Mutating a nanobody against the ribonuclease P protein of Marispirochaeta

Target, the ribonuclease P protein component (possibly one domain of it): MRKSPTSLSRDERLRRRGDITSLFAAGKSVSGGALRLVYRSNGSDTSRLLVTLRRKFGTAVERNRARRLVKEAYRIQKSNIRSGYDIGFVVYQKSMSYTETAEAMLSLLKRAGLYEN

Starting nanobody: QVQLQESGGGLVQPGGSLTLSCAASGYTFSSYDDGWFRQAPGKENEGVAAILSDGSRTTYADSVKGRFTISRDNAKDTVYLRMNSLKPEDTAIYYCASLYIEEGGGSIKEYWGQGTQVTVSS

Structure prediction before any mutation:
Amino acid sequence: MRKSPTSLSRDERLRRRGDITSLFAAGKSVSGGALRLVYRSNGSDTSRLLVTLRRKFGTAVERNRARRLVKEAYRIQKSNIRSGYDIGFVVYQKSMSYTETAEAMLSLLKRAGLYEN
Amino acid sequence: QVQLQESGGGLVQPGGSLTLSCAASGYTFSSYDDGWFRQAPGKENEGVAAILSDGSRTTYADSVKGRFTISRDNAKDTVYLRMNSLKPEDTAIYYCASLYIEEGGGSIKEYWGQGTQVTVSS
């Protein structure tokens, strides 16, 4: 049971190497230039999130900011996202605002059929 | 120089079989996870099958599960995709890719092959 509608528990994070490989190499993908979404049904009621970056993305500060923005955008929309999926976002574009990040994410989620009201 | 070279594609009738091979060179193949991907005309690239670097775990896309088998031979720096019971919807360019996943998934390093065409048609 979740303690807050906006928090991510440890069970909602995709972190094991084998699970990440399975997502990327056996999942579906949609791309929007600034972000790429990969997703795969995981057979449970709980979705898991990975936020990762393209190779040579930038400085540590830039990488940390990009991860935070995507994680925060996901958290805000989480109740509208279909459960039961492993979900990965690959960040390609530096220096996005929160609004730009949220809009890119929503567009990808709709194209993937993962966004519900 | 990193290189991945696919082979074994071709034209096959529905219900037929093919085995794809992917030969790797120029890097430590045995340290990388691997996958097969495909792209049909006008569609997004999709993952088909995954195998961990030591071969201990395989995963398949739902659309190919039970029909396709991924394997690897680290002594030969080669990954394979055996494809049985082929359907017209399996028609695509098939790509081999090697993946190195930074601890915790912080970044992903990818090496890609050039692709081999598989056409399933009567």

The site combined a target helix running from R17 to A26, a strand containing T52, and surrounding arginines. The nanobody's CDR1 and CDR2 met the helix, its framework lay against F24 to G27, and CDR3 gripped the strand through backbone hydrogen bonds. Numbering is sequential along each chain, not an antibody scheme, and mutations are always in the nanobody. All structures and binding outcomes here were computed, not measured.

Trial 1 combined G106L and K109P in CDR3, and predicted affinity decreased sharply. G106 had made backbone hydrogen bonds to target T52 and R67, while K109 had rested against target R55 despite their matching charges. The variant could not be placed reliably. Leucine's bulk or proline's rigidity may have disturbed the loop.

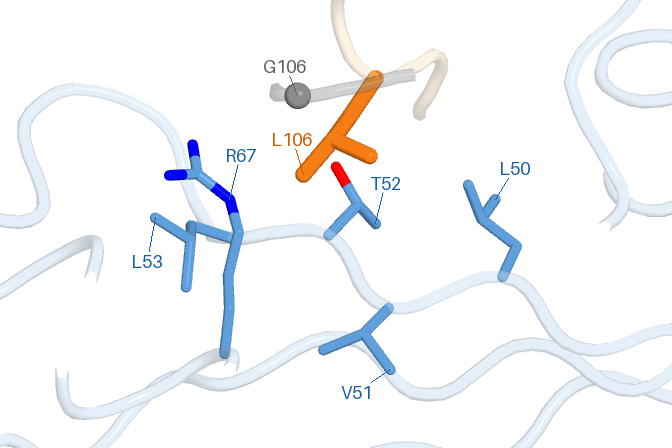
G106L near target T52 and R67, overlaid on the earlier pose, with the old side chain gray, the new one orange and target residues blue. The close-ups each come from a single predicted structure, whose polar contacts are dashed; the text follows the consensus of the predictions, so the two can differ.

With G105D and E110D in trial 2, computed binding went down. Position 105 gave up its backbone hydrogen bond to target T52 and only grazed V51 and R67, and nanobody G106 lost its bond to R67. D110 was as peripheral as E110 had been. Neither aspartate formed a salt bridge, despite the arginines nearby.

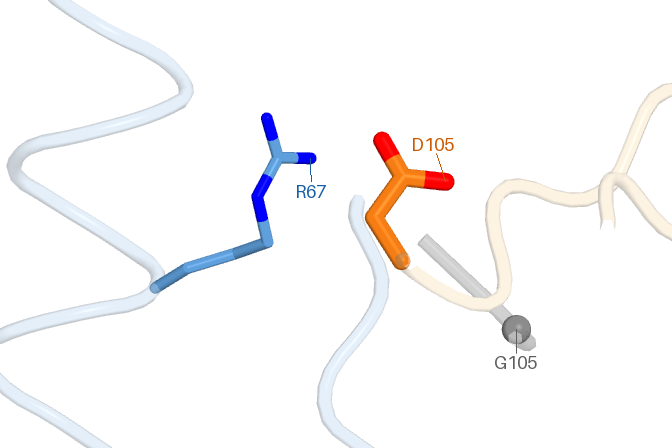
G105D beside target R67, with the old binder overlaid on the new pose.

Trial 3 paired G105D with I108W, and the modelled interaction got much weaker. G105 had bonded to target T52 and I108 had leaned on target F24, but no trustworthy pose emerged for the variant. Tryptophan may have been too large, though its effect was not isolated.

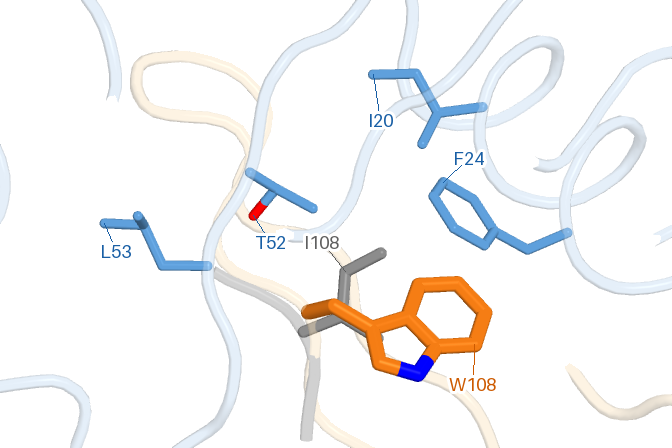
I108W with target I20, F24, T52 and L53.

The S53A and S107I variant of trial 4 was expected to be a weaker binder. In CDR2, alanine could not replace the serine's hydrogen bond to target R17. In CDR3, I107 lay against target R55 and R63 instead of bonding to T52, and G106 exchanged its bond to target R67 for one to L53. Either mutation could have been responsible.

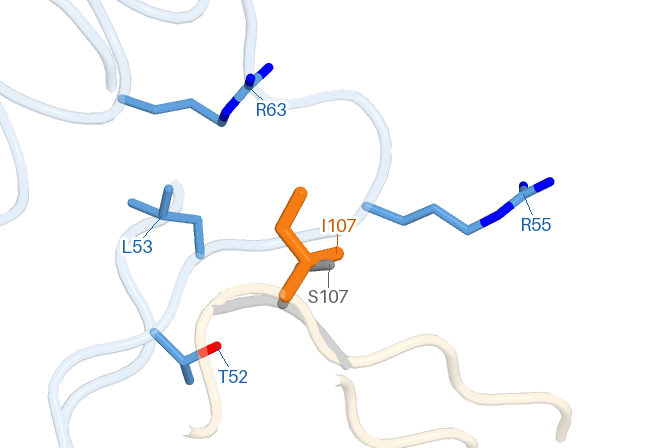
S107I with target T52, L53, R55 and R63.

Trial 5 introduced G105N and I108M, and predicted affinity decreased. Methionine kept the contact with target F24, but the backbone bond from position 105 moved from target T52 to R67, which G106 released. Nanobody I101 also slipped off target R17 and T21. New contacts with R17 from nanobody S31 and Y100 apparently did not compensate.

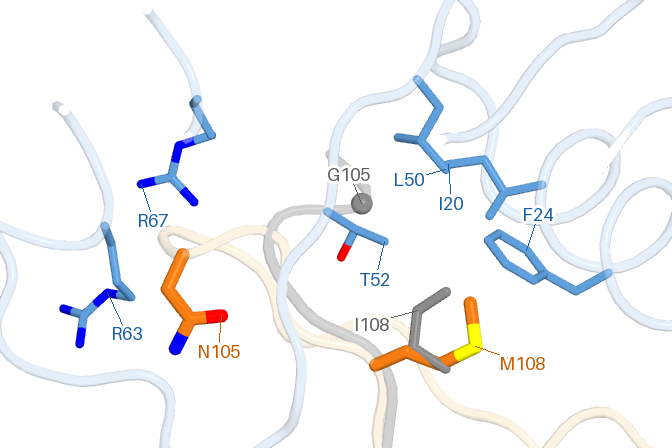
I108M and G105N with target residues including F24, T52 and R67.

In trial 6, S53D and G106N made the modelled interaction stronger. The hydrogen bond from position 53 to target R17 became a salt bridge, placing another carboxylate on the arginine that nanobody D33 already engaged. N106 kept the backbone bonds to target T52 and R67 and added packing against R67, although I101 lost contact with target T21. Both mutations plausibly helped, but their shares are unknown. The pair was carried forward as the running best.

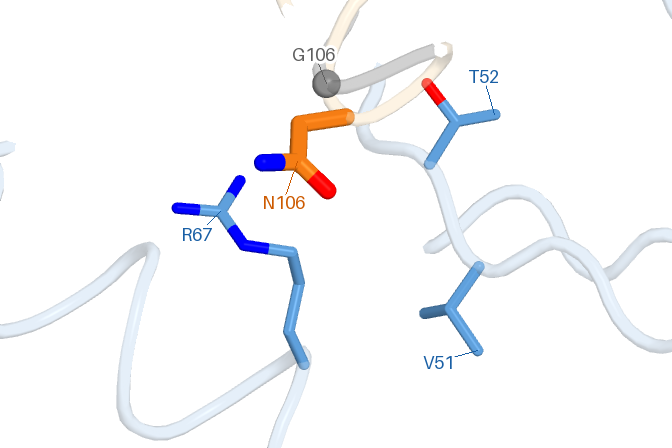
G106N with target V51, T52 and R67.

Trial 7 tested G104Y, and computed binding stayed about the same. The CDR3 glycine had only brushed the target, whereas tyrosine rested on target R15. Nanobody R57 meanwhile lost its packing against target G18. There seemed to be room for a ring but no clear benefit, and the running best kept glycine.

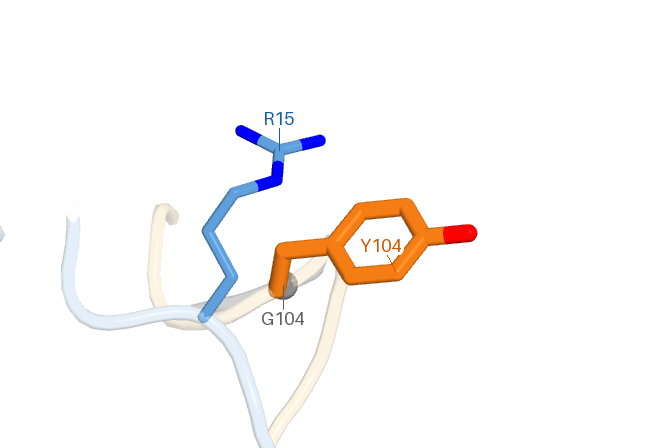
G104Y beside target R15.

Predicted affinity increased with A50G in trial 8. This CDR2 alanine had touched target T21 and A25, while glycine just skimmed A25. Nanobody T59 traded its hydrogen bond to target S22 for one to R40 and left A26, and nanobody L52 left target G18. Removing the methyl group may have let the helix settle differently, although the contacts alone do not explain the gain. A50G joined the running best.

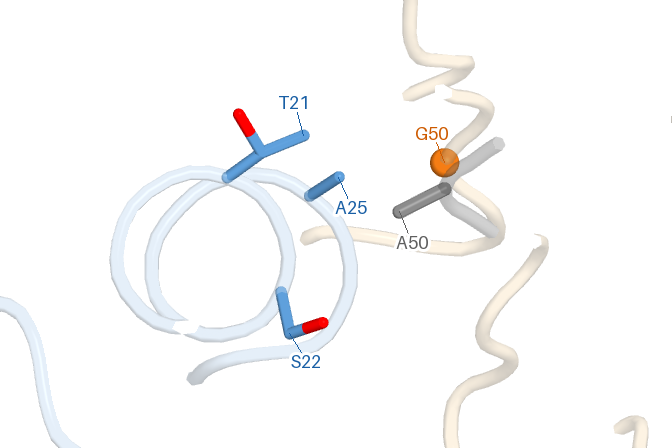
A50G with target T21, S22 and A25.

Trial 9 made L99Q in CDR3, and computed binding went down steeply. Leucine had hardly touched target T21 and F24, and glutamine actually packed against F24. However, nanobody I108 moved its backbone bonding from target T52 to L53 and R55, I101 left target R17, and T59 lost target R40. The leucine may have supported the loop's shape in a way a polar amide could not.

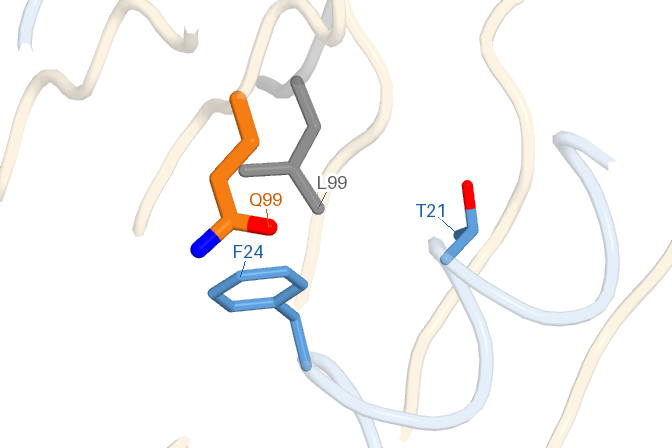
L99Q with target T21 and F24.

After L52D and I101Y in trial 10, the design was expected to be a much weaker binder. Nanobody L52 had covered target T21, which aspartate scarcely reached. Y101 kept the contacts with target R17 and I20 and added packing and a hydrogen bond at T21, while N106 lost its bond to target R67. Replacing a nonpolar contact with an unpaired charge could have been costly, but so could the tyrosine's bulk.

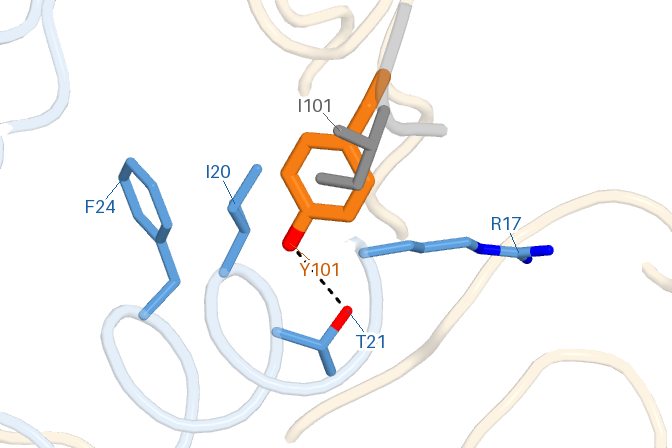
I101Y with target R17, I20, T21 and F24.

Trial 11 combined D53A and G105D, and the modelled interaction got weaker. Alanine removed the salt bridge from position 53 to target R17. D105 found its own with target R63, but both it and S107 lost their backbone bonds to target T52. A new charge pair was evidently not enough to offset those losses.

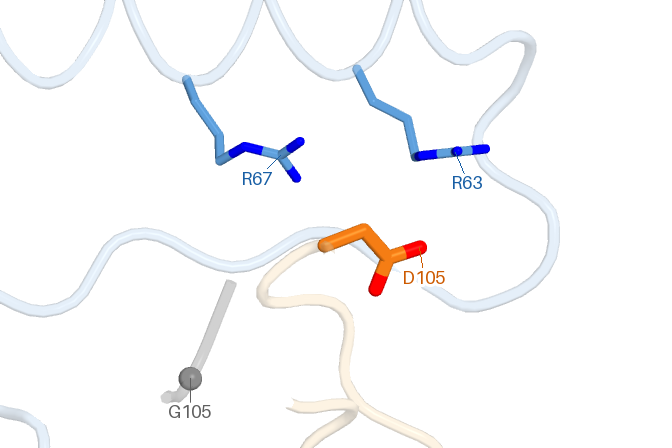
G105D with target R63 and R67, with the old binder overlaid on the new pose.

I108F in trial 12 left predicted affinity essentially unchanged. Isoleucine had packed against target F24 and T52, with a backbone bond to T52. Phenylalanine instead lay against target T52, L53, R54 and V90 and paired its backbone with L53 and R55, while N106 lost its own pairing with L53. This looked like an even trade between hydrophobic arrangements, and the running best retained isoleucine.

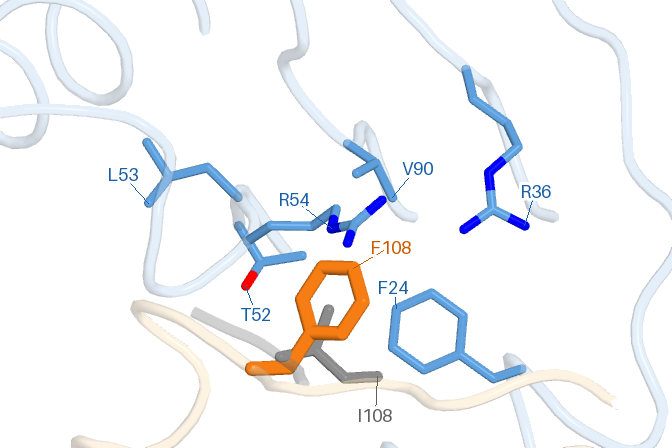
I108F with target residues including F24, T52, L53 and V90.

With I108E in trial 13, computed binding went down sharply. Glutamate abandoned target F24 and T52 for a salt bridge with R63, and nanobody N106 lost its backbone bonds to target T52, L53 and R67, though it made a different bond to R67. This suggested that a nonpolar side chain at 108 helped hold CDR3 against the strand.

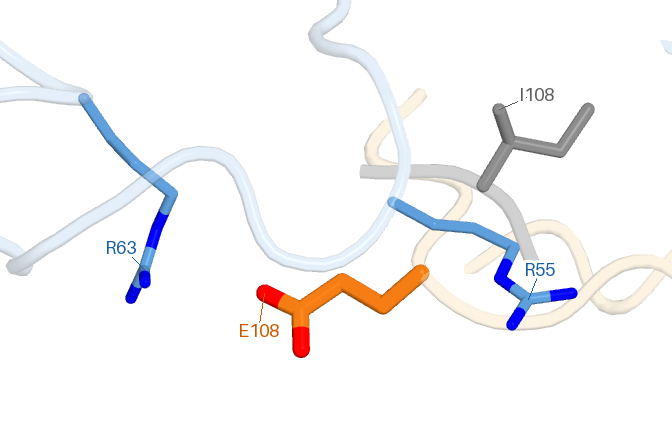
I108E with target R55 and R63, with the old binder overlaid on the new pose.

Trial 14 paired G104Y with S107G, and the modelled interaction was about as strong as before. This time the tyrosine only grazed target R67. G107 kept the backbone bond to target T52, so that bond did not require serine's hydroxyl. Nanobody G105 and N106 shifted their bonding from the strand toward target R67. Neither mutation was kept.

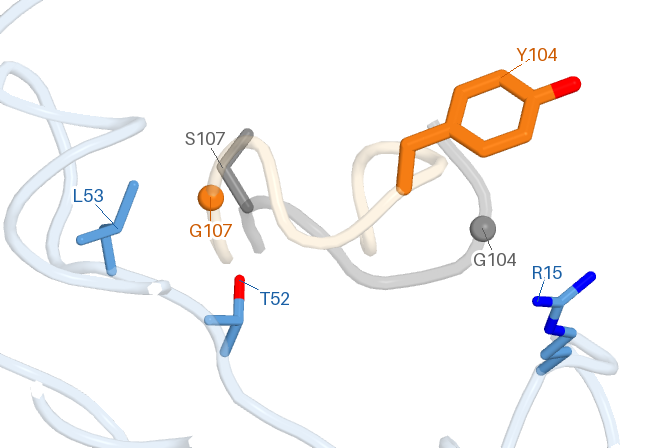
S107G and G104Y with target R15, T52 and L53.

Predicted affinity decreased greatly with D33Y and I101L in trial 15. D33 in CDR1 had formed a salt bridge with target R17 and a hydrogen bond with T21, and I101 had packed against target R17 and I20. No dependable pose was found. Exchanging a small acid for a bulky neutral ring is the more obvious suspect, but the leucine cannot be cleared.

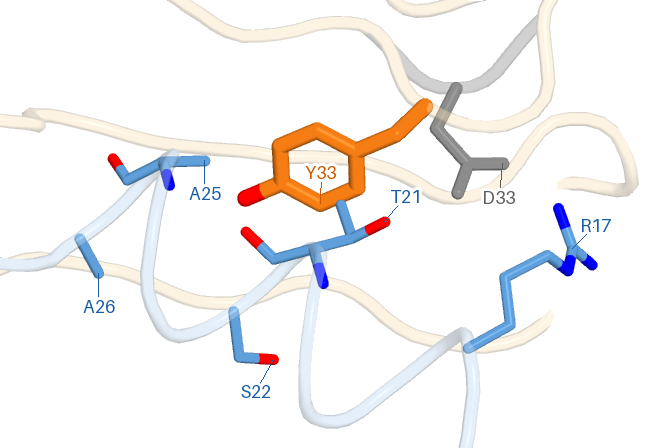
D33Y near target R17 and T21, overlaid on the earlier pose.

Trial 16 introduced N106L and I108D, giving what was expected to be a far weaker binder. L106 moved onto target F24 and lost the backbone bonds to T52, L53 and R67, while D108 left F24 and T52 for R55. Nanobody G105 and S107 also let go of target T52. Swapping the polar and nonpolar character of these positions seems to have pulled the loop out of register.

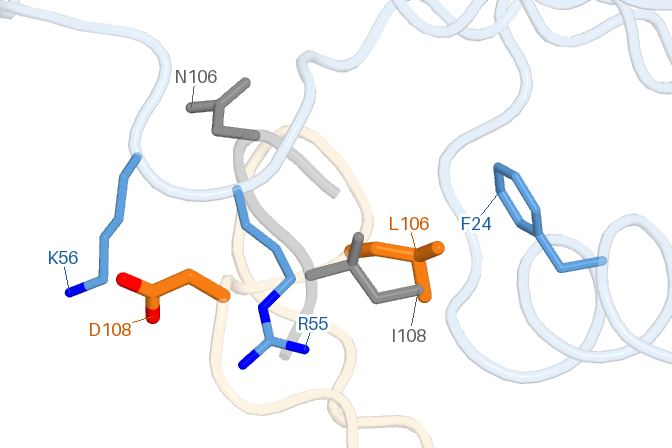
I108D and N106L with target F24, R55 and K56, with the old binder overlaid on the new pose.

In trial 17, D33I and Y111E made the modelled interaction much weaker. Isoleucine still touched target T21 but could supply neither the hydrogen bond to it nor the salt bridge to R17. Nanobody R57 also lost its salt bridge with target D19. Y111 had only brushed target R55, and E111 made no lasting contact. The contacts point toward position 33, without excluding an effect of E111 on the loop.

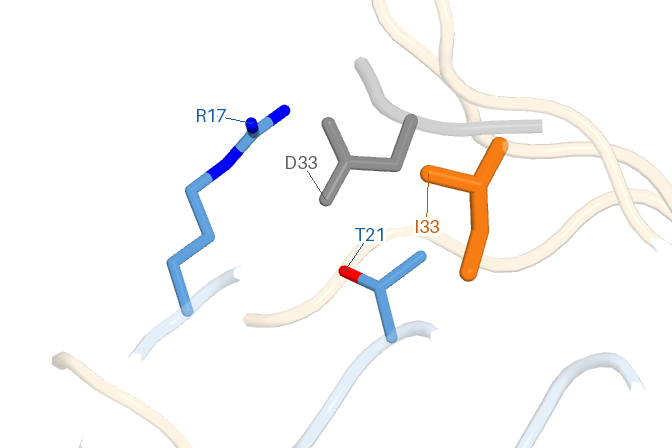
D33I with target R17 and T21.

Computed binding went down with I108S in trial 18. Serine lost the packing on target F24 and T52 and only skimmed R55, and nanobody N106 lost its bond to T52. I101 moved from target R17 onto F24. Since serine is uncharged, losing the hydrophobic side chain appeared costly in itself.

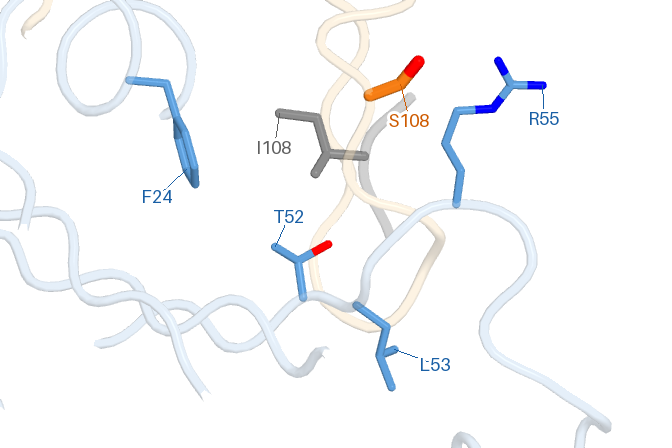
I108S with target F24, T52, L53 and R55.

Trial 19 tried G104Q, and predicted affinity held roughly level. Glutamine hydrogen bonded to target R15, which glycine had scarcely reached, but backbone bonds from nanobody N106 to target R67 and from I108 to target T52 disappeared. As with tyrosine, reaching R15 brought no net gain, and the mutation was not kept.

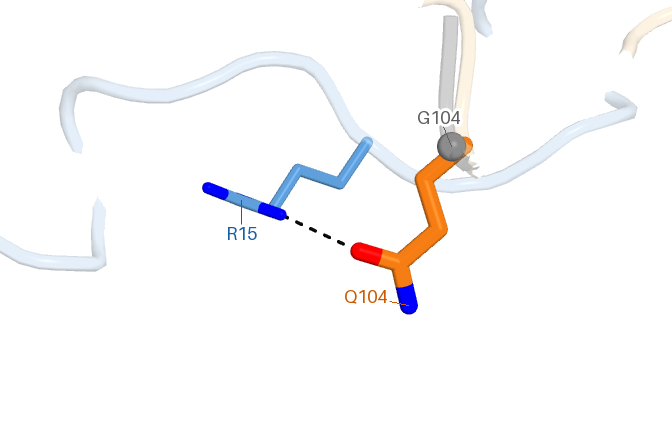
G104Q beside target R15.

The best design overall came from trial 8 and carried A50G, S53D and G106N. It had a confidently modelled interface and was expected to be a stronger binder than the starting nanobody.

Final sequence: QVQLQESGGGLVQPGGSLTLSCAASGYTFSSYDDGWFRQAPGKENEGVAGILDDGSRTTYADSVKGRFTISRDNAKDTVYLRMNSLKPEDTAIYYCASLYIEEGGNSIKEYWGQGTQVTVSS

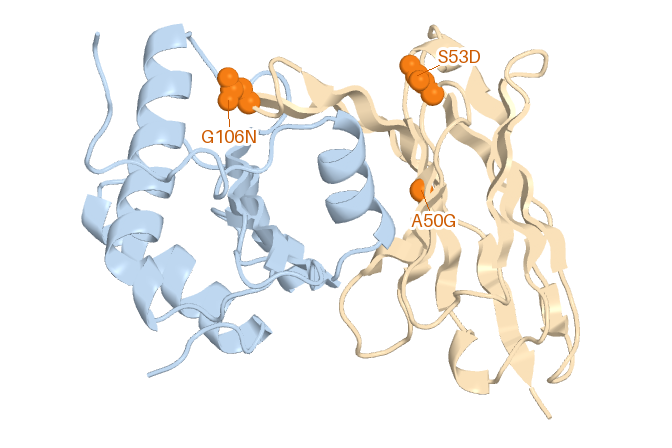
The final complex, with the target pale blue, the binder pale orange and side chains differing from the start shown as orange spheres.

Along the target helix, the predictions favor acidic nanobody residues at 33 and 53 facing target R17, glycine at 50, and nonpolar L52 and I101 against the helix surface. Of these, only the glycine was tested alone. Nanobody F37 on target F24 and A25, the backbone bonds from 47 to 49, and the salt bridges from E44 to target R111 and R57 to target D19 also featured in the final model, but those positions were never varied.

In CDR3, the predictions favor backbone bonding from 105 to 108 onto target T52, with glycine at 105, asparagine at 106, serine or glycine at 107, and isoleucine or phenylalanine at 108. They also favor keeping L99 despite its minimal contact, while 104 tolerated larger residues without benefit. They argue against small polar or acidic residues at 108, and against adding acids to this stretch simply because the target is rich in arginine, since the salt bridges gained there came with lost bonds to the strand.